User: An exposed phenylalanine sits on a strand beside a helix in my target, the methylated-DNA--[protein]-cysteine S-methyltransferase from Polyangiaceae. What does a minibinder need at this site?

Target: MDGLRFAPFDTPLGRVVVAWSERGLYALALPSEREEETIAWIAASAPGAVHAAPPPWAEEVMDLVAAHLGGAPQDFSKVPLDLERVPPFYRAVYLAARDIPPGQTVTYGELAARLGRPRGAARAVGQALAKNPIPIVVPCHRILGAAGAAVGFSAPGGVQTKARLLALEGARVPRLR

Starting binder: MIEEIAEELLKIAIELYRNGNFQEAFQIVQLILQMKEASEPEEIKEYIRKILRIYEEAKRKNQ

Here is the predicted structure of the unmutated complex.
Amino acid sequence: MDGLRFAPFDTPLGRVVVAWSERGLYALALPSEREEETIAWIAASAPGAVHAAPPPWAEEVMDLVAAHLGGAPQDFSKVPLDLERVPPFYRAVYLAARDIPPGQTVTYGELAARLGRPRGAARAVGQALAKNPIPIVVPCHRILGAAGAAVGFSAPGGVQTKARLLALEGARVPRLR
Amino acid sequence: MIEEIAEELLKIAIELYRNGNFQEAFQIVQLILQMKEASEPEEIKEYIRKILRIYEEAKRKNQ
Repeated sequence: MDGLRFAPFDTPLGRVVVAWSERGLYALALPSEREEETIAWIAASAPGAVHAAPPPWAEEVMDLVAAHLGGAPQDFSKVPLDLERVPPFYRAVYLAARDIPPGQTVTYGELAARLGRPRGAARAVGQALAKNPIPIVVPCHRILGAAGAAVGFSAPGGVQTKARLLALEGARVPRLR
Repeated sequence: MIEEIAEELLKIAIELYRNGNFQEAFQIVQLILQMKEASEPEEIKEYIRKILRIYEEAKRKNQ
């Protein structure tokens, strides 16, 4: 993974780690009660990344993330993403998810429909979102399933982290238990 | 067991991470992940040796 860089930064919820390439944001690791989960997750998501000072655009992303996690929802639509290694279907799912603003949610089936896919594609959408390397900026936490079928959030903290992000954004979550 | 060894080695990575040795912590975690997929005892030992070398070098830098 040539050219990958990473840097940790502090937020109101704890230390976040971002990785980036010259093409944009590559991965984002959320804080966890167990710090080893955060480090392990980012190491698996961005193998070979080198610690470096962030460029100005990445510093801006860090500021947006810190503000968002502090309870002031931010607009991440302009953040450049490096999704080059992401399969085309997964990339389409992530880009569609970015259109869901804070405070709103859709179901997996509704997201599939937005992609022009049949109702059976909801599972494939869920699989793609479970592999999301850039939580928050790609807001997979805003996609919900039915109770008991809403399998977790792949980032540290699982379903609890998803609920926390939705609460920070003022979203109503009738299906998340 | 390999899981117990991995947990102990992760404590080393966490120590370095908290102390600002981000590159070394990251490298150690990478090696732990690779070690957990290894099946030969000698391969596992080599990962452990490499991890401990990185840790010792990082501690010297902190002096």

Advisor: That residue is the target's Phe6, and the binder meets the site with its first two helices. All structures and binding effects here are computed rather than measured, so they may be mistaken.

User: What happens on swapping the binder's isoleucine 14 to arginine?

Advisor: Ile14, in the first helix, rests against the target's Glu35 and Glu36. The mutant outperforms the start in silico and becomes the working design. Arg14 forms a salt bridge with Glu36, and binder Glu7 gains one with target Arg34. A positive charge probably suits this acidic patch.

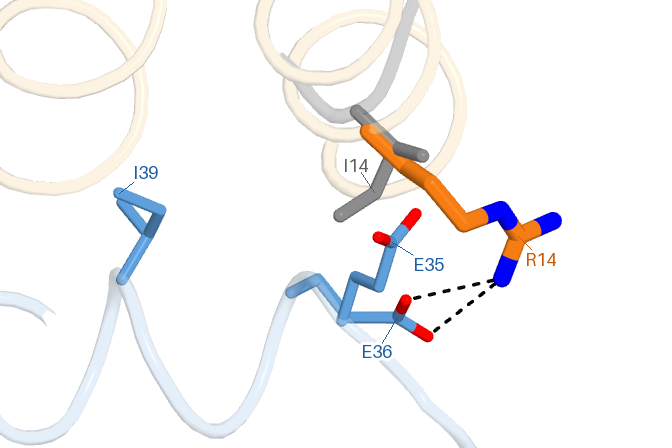
Isoleucine 14 to arginine near target Glu35 and Glu36, with the old side chain gray, the new one orange and target residues blue. Dashes in these pictures mark polar contacts in a single prediction; a bond that most other predictions lack is treated as absent in the text.

User: And tyrosine 17 to tryptophan?

Advisor: Tyr17, a turn further along, touches target Arg15, Val17, Glu35 and Ile39, with a backbone hydrogen bond to Arg15. The predicted effect is positive, and the swap is kept. Trp17 loses that bond but reaches target Phe6 and Pro8, suggesting that its larger ring covers more nonpolar surface.

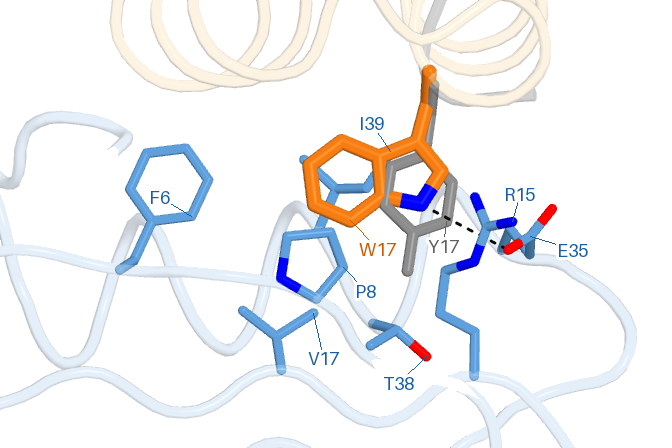
Tyrosine 17 to tryptophan among target Phe6, Pro8, Arg15, Val17 and Ile39.

User: What about phenylalanine 22 to tyrosine, valine 29 to alanine and leucine 33 to isoleucine?

Advisor: All lie in the second helix. Phe22 touches target Phe6, Pro8 and His51; Val29 meets Ile39, Ala40 and Ala43; Leu33 covers Ala43 and Ala44. The calculation favors this mutant, so all three swaps carry forward. Tyr22 adds a hydrogen bond to target Arg15, Ala29 only grazes the target, and Ile33 keeps leucine's partners. The new bond may help, but no swap can be credited alone.

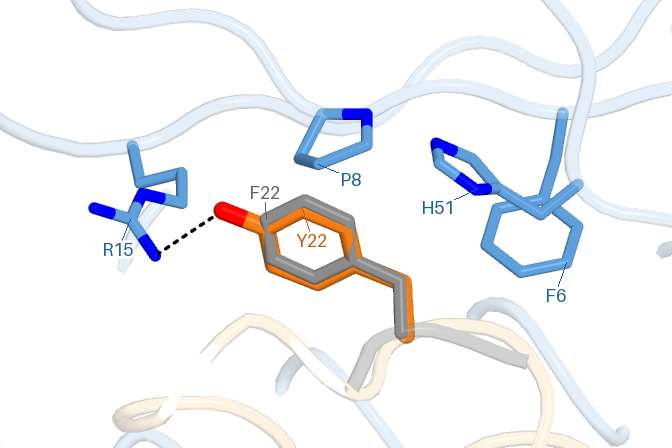
Phenylalanine 22 to tyrosine beside target Phe6, Pro8, Arg15 and His51.

User: Isoleucine 2 to valine?

Advisor: Ile2, early in the first helix, has no lasting contact with the target. The prediction is about level, so the working design stands. Valine is likewise outside the interface.

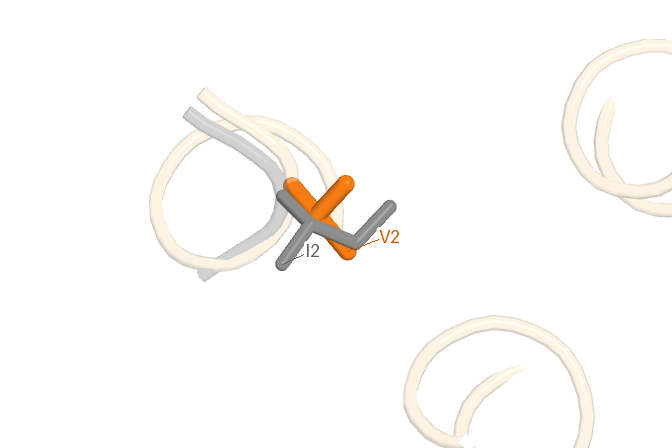
Isoleucine 2 to valine, with no target residue nearby.

User: How does glutamine 34 to lysine fare?

Advisor: Gln34, in the second helix, has no steady target partner. The calculation is essentially indifferent, and glutamine stays. Lysine finds no partner either.

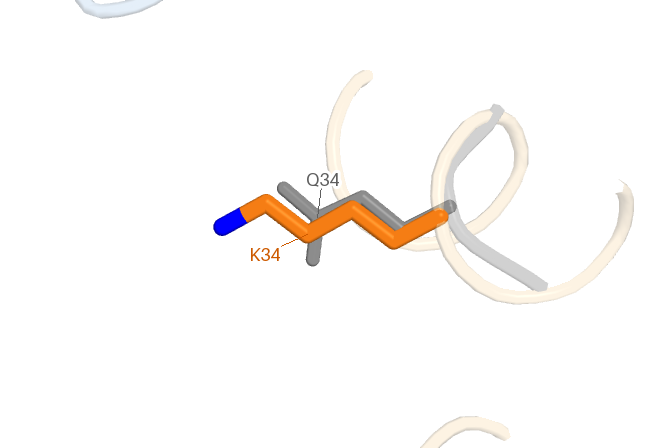
Glutamine 34 to lysine, with no target residue in view.

User: Suppose glutamine 34 to lysine comes with glutamate 37 to alanine and lysine 61 to arginine?

Advisor: These positions, in the second and third helices, lie off the interface. The predicted effect is neutral, and none is kept. The added net positive charge apparently has nothing to engage.

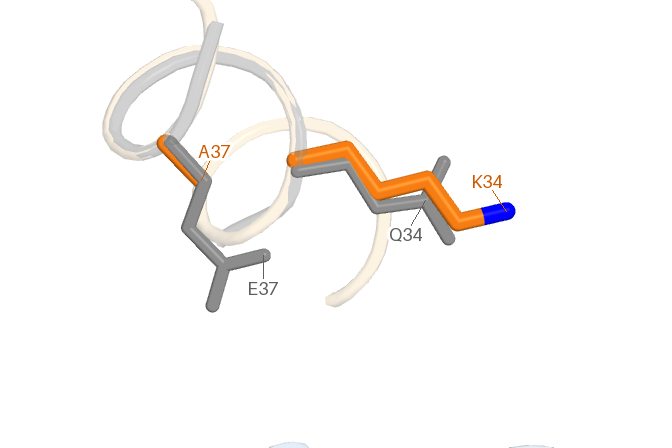
Glutamine 34 to lysine and glutamate 37 to alanine, away from the target.

User: And lysine 61 to arginine alone?

Advisor: Lys61, near the binder's end, makes no stable target contact. Modelled binding hardly shifts, so lysine remains. Arginine keeps the charge and also stays clear of the target.

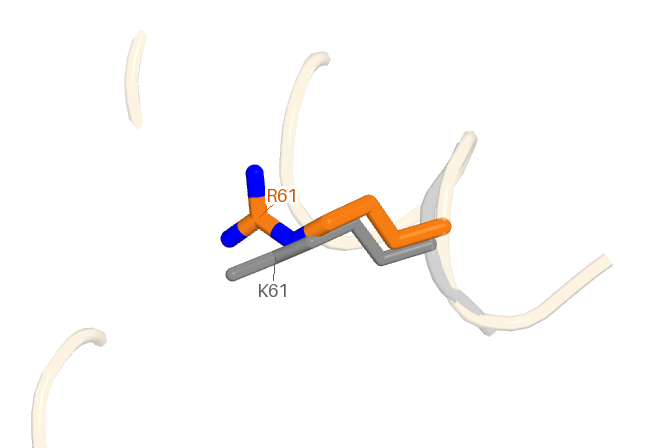
Lysine 61 to arginine, with no target residue close by.

User: What of leucine 10 to lysine, glutamine 30 to methionine and isoleucine 33 to asparagine?

Advisor: Leu10 lies against target Glu36 and Ala40, Gln30 hydrogen-bonds to the backbone of target Ala43 and Gly48, and Ile33 covers Ala43 and Ala44. This mutant underperforms the working design in silico and is dropped. Lys10 loses Ala40, Met30 packs without those hydrogen bonds, and Asn33 only brushes the target helix. Any of these losses could contribute.

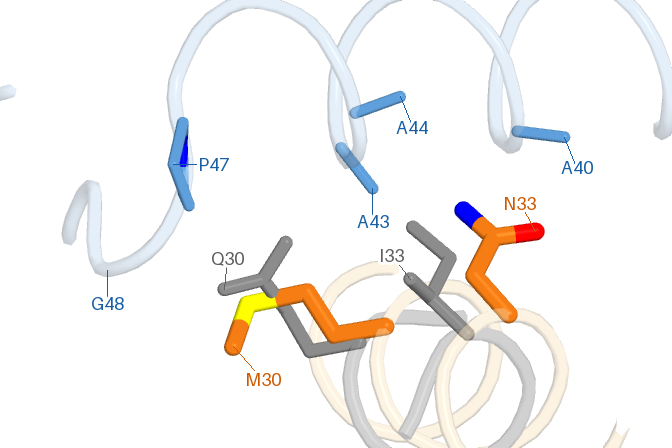
Glutamine 30 to methionine and isoleucine 33 to asparagine near target Ala43, Ala44, Pro47 and Gly48.

User: How about glutamine 23 to histidine, alanine 25 to valine and phenylalanine 26 to leucine?

Advisor: In the second helix, Gln23 touches target Val50 and His51 and bonds to the latter's backbone. Ala25 grazes target Ile39, while Phe26 nestles among Phe6, Ile42, Ala43 and Ala49. By the model, the mutant is far less likely to bind, and it is set aside. Val25 packs against Ile39, but His23 loses His51 and Leu26 loses Ala49. The losses plausibly outweigh the gain, though the swaps cannot be separated.

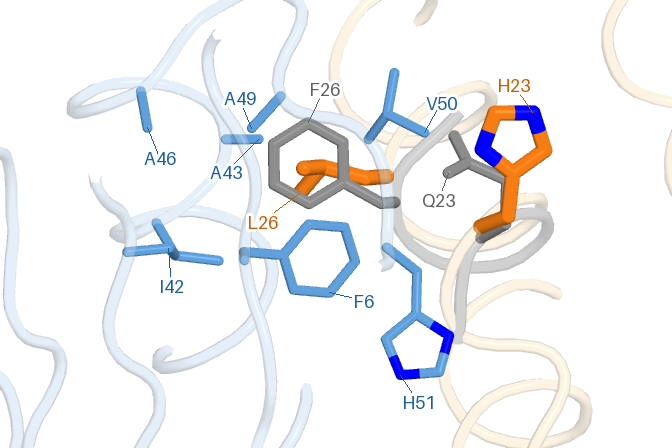
Phenylalanine 26 to leucine and glutamine 23 to histidine near target Phe6, Ile42, Ala49 and His51.

User: Alanine 29 to tryptophan?

Advisor: Ala29 lightly touches target Ile39 and Ala43. The calculation strongly disfavors the swap, so alanine stays. No reliable bound arrangement emerges, leaving no contacts to read; the ring is probably too bulky to fit against the target helix.

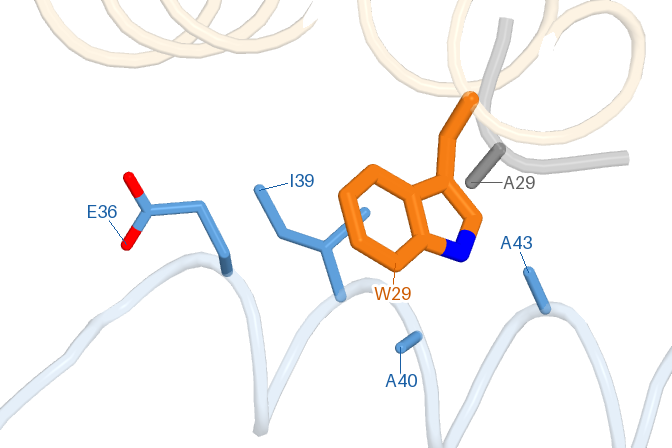
Alanine 29 to tryptophan facing target Glu36, Ile39, Ala40 and Ala43.

User: What does leucine 10 to tyrosine do?

Advisor: Leu10, in the first helix, leans on target Glu36 and Ala40. The mutant roughly ties in silico and is not adopted. Tyrosine meets the same residues, so either side chain seems adequate.

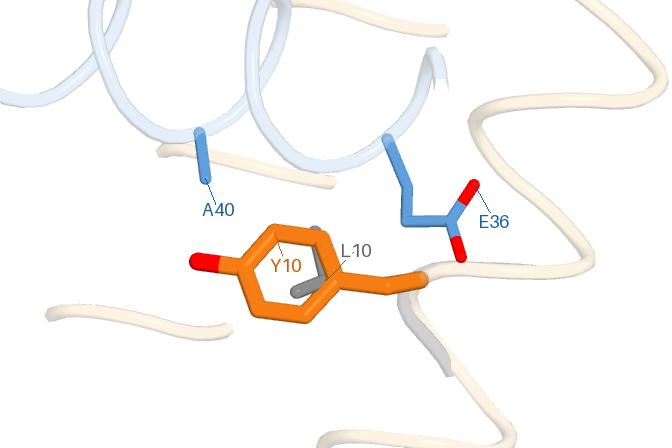
Leucine 10 to tyrosine beside target Glu36 and Ala40.

User: And isoleucine 12 to leucine, proline 41 to glycine and arginine 53 to glutamate?

Advisor: Ile12 is in the first helix and the others in the third, all without steady target contacts. Predicted binding is about the same, and the working design stays. The replacements add no contacts.

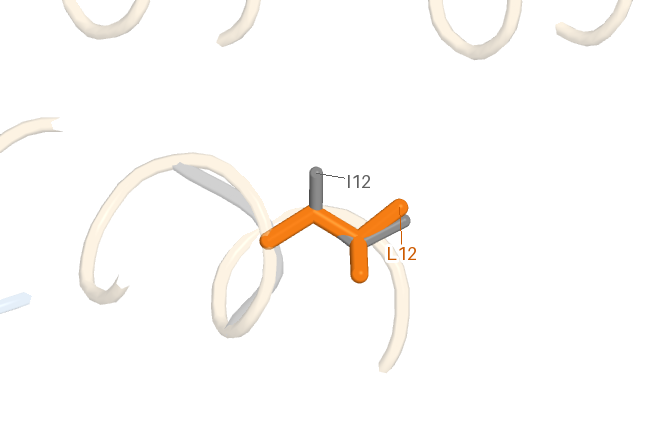
Isoleucine 12 to leucine, with no target residue in range.

User: Isoleucine 32 to valine, proline 41 to glycine and lysine 45 to glutamate?

Advisor: None of these second- and third-helix residues engages the target. The calculation shows no real preference, so the swaps are left behind. Binder Ala29 settles against target Ile39, evidently to little effect.

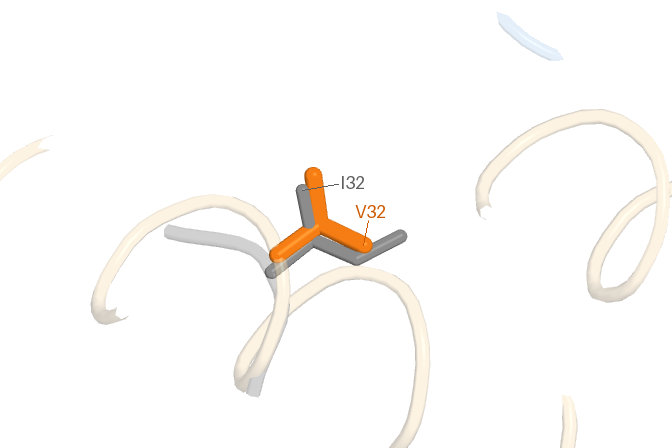
Isoleucine 32 to valine, with no target residue near enough to draw.

User: What about tryptophan 17 to histidine?

Advisor: In the working design, Trp17 spans target Phe6, Pro8, Val17, Glu35 and Ile39 and hydrogen-bonds to Glu35. The predicted effect is negative, so tryptophan stays. His17 touches target Pro8, Arg15 and Ile39, and its ring seems too small to span the patch.

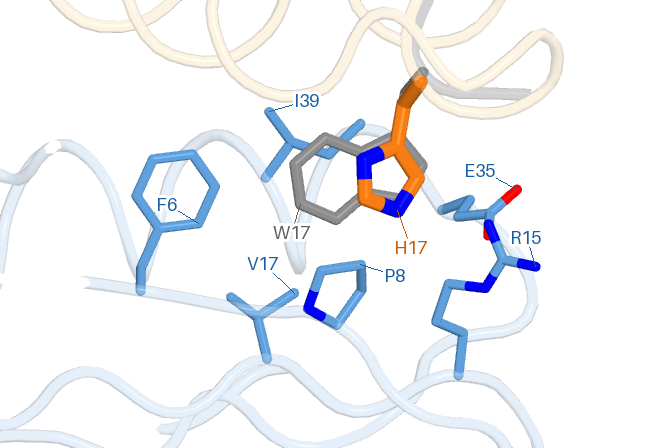
Tryptophan 17 to histidine among target Phe6, Pro8, Arg15, Val17, Glu35 and Ile39.

User: Phenylalanine 26 to glutamine?

Advisor: Phe26 sits among target Phe6, Ile42, Ala43 and Ala49. The mutant underperforms by a wide margin in silico and is discarded. Gln26 loses Ala49, and the hydrogen bonds from binder Trp17 to target Glu35 and binder Gln30 to target Gly48 vanish. The mutant carrying Leu26 shares these losses, suggesting that the ring both fills this nonpolar hollow and seats the surrounding interface.

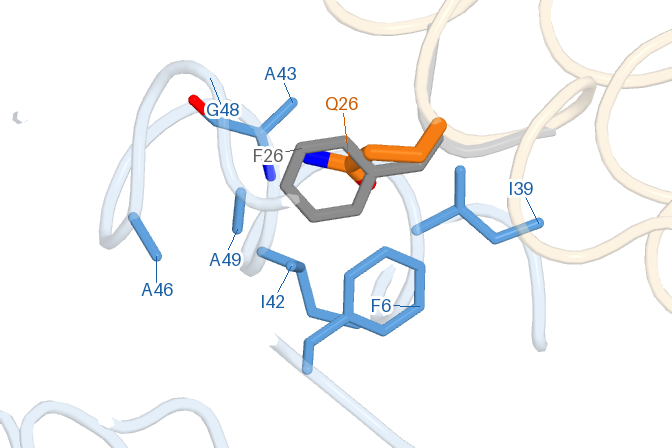
Phenylalanine 26 to glutamine among target Phe6, Ile42, Ala43 and Ala49.

User: How does arginine 14 to phenylalanine fare?

Advisor: Arg14 lies along target Glu35 and pairs its charge with Glu36. The swap is disfavored by the calculation and is not kept. Phe14 touches both glutamates and target Ile39 but cannot form a salt bridge, and binder Arg18 loses its own to Glu35. As with isoleucine, nonpolar packing seems a poor substitute for charge.

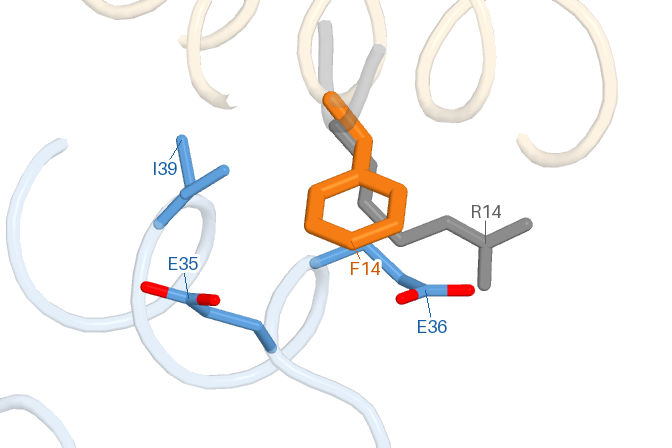
Arginine 14 to phenylalanine near target Glu35, Glu36 and Ile39.

User: And tyrosine 22 to glutamate?

Advisor: Tyr22 contacts target Phe6, Pro8 and His51 and hydrogen-bonds to Arg15. This mutant is less likely to bind, by the model, so tyrosine remains. Glu22 forms a salt bridge with Arg15 but loses Pro8. Aromatic packing probably matters more here than charge pairing.

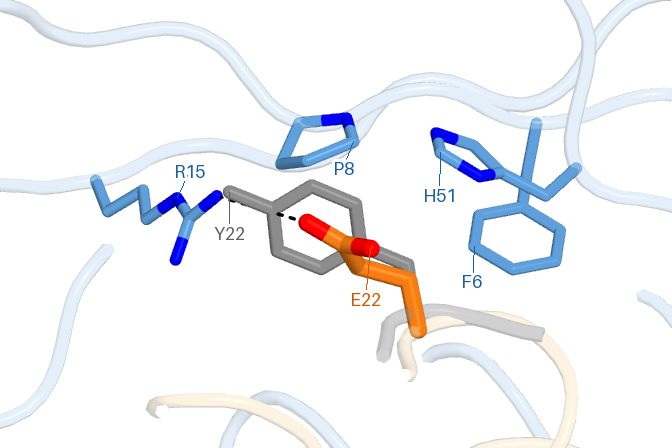
Tyrosine 22 to glutamate beside target Phe6, Pro8, Arg15 and His51.

User: Alanine 29 to glutamine?

Advisor: Ala29 just skims target Ile39 and Ala43. The predicted effect is strongly negative, and alanine is retained. Gln29 bonds to the backbone of target Glu36 and packs against Ile39 and Ala40, but binder Leu10 loses Ala40, and binder Arg14 comes near the like-charged target Arg34. As with tryptophan, extra bulk may disturb how the helices meet.

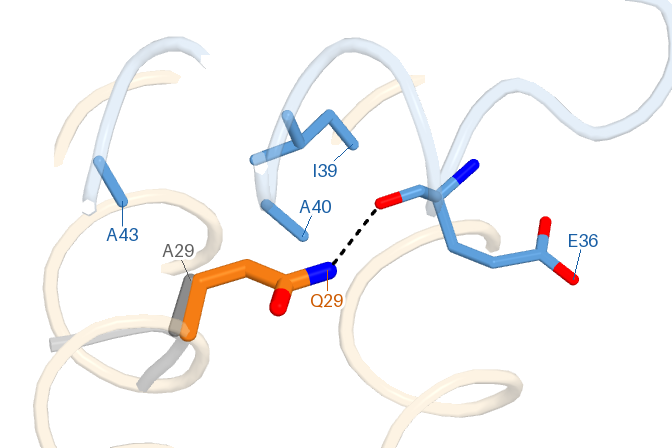
Alanine 29 to glutamine facing target Glu36, Ile39, Ala40 and Ala43.

User: What about tryptophan 17 to isoleucine?

Advisor: Trp17 bridges the target's strands and helix, from Phe6 to Glu35. Isoleucine underperforms in silico and is not adopted. It reaches only target Glu35 and Ile39, and binder Arg18 loses its salt bridge. Together with tyrosine and histidine, this suggests that the position rewards a broad ring.

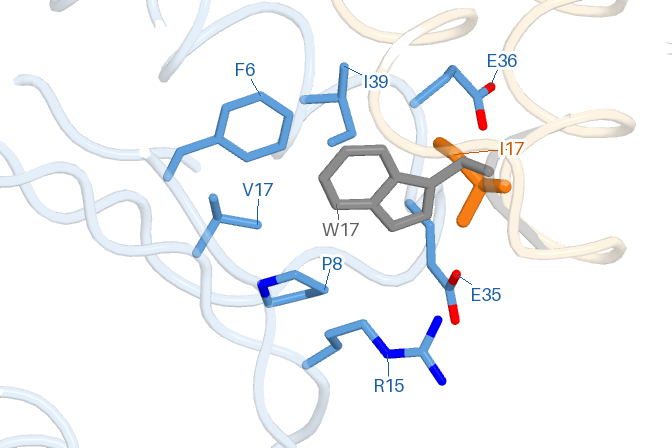
Tryptophan 17 to isoleucine among target Phe6, Pro8, Val17, Glu35 and Ile39.

User: Which design is best overall?

Advisor: The working design, which by the model is far more likely to bind than the start. It carries isoleucine 14 to arginine, tyrosine 17 to tryptophan, phenylalanine 22 to tyrosine, valine 29 to alanine and leucine 33 to isoleucine.

Its sequence: MIEEIAEELLKIARELWRNGNYQEAFQIAQLIIQMKEASEPEEIKEYIRKILRIYEEAKRKNQ

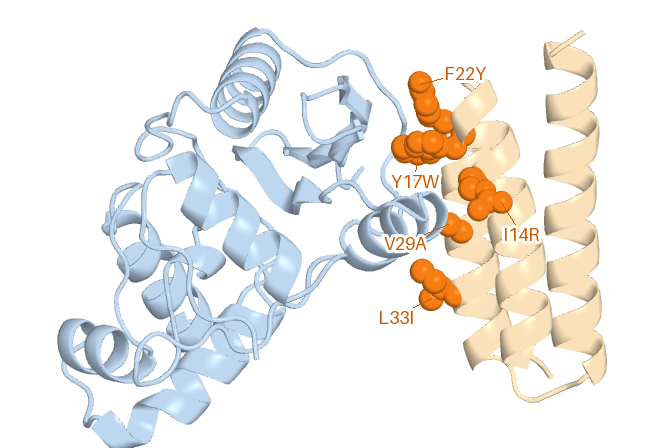
The final complex, with the target pale blue, the binder pale orange and side chains that differ from the start as orange spheres.

User: So what does this target want from a binder?

Advisor: The predictions favor aromatic rings around the target's Phe6: on the binder, a broad tryptophan at 17, a ring such as tyrosine at 22 and phenylalanine at 26. They also favor positive charge facing target Glu35 and Glu36, supplied by Arg14 alongside Arg18.

The binder's Gln23 and Gln30 bond to the target backbone and Ile33 covers its alanines, though support for these comes only from combined swaps. Position 10 accepts leucine or tyrosine, and swaps off the interface change little.

The predictions disfavor giving up the rings, making position 14 nonpolar, or putting a large side chain at 29, where light contact appears to leave no spare room.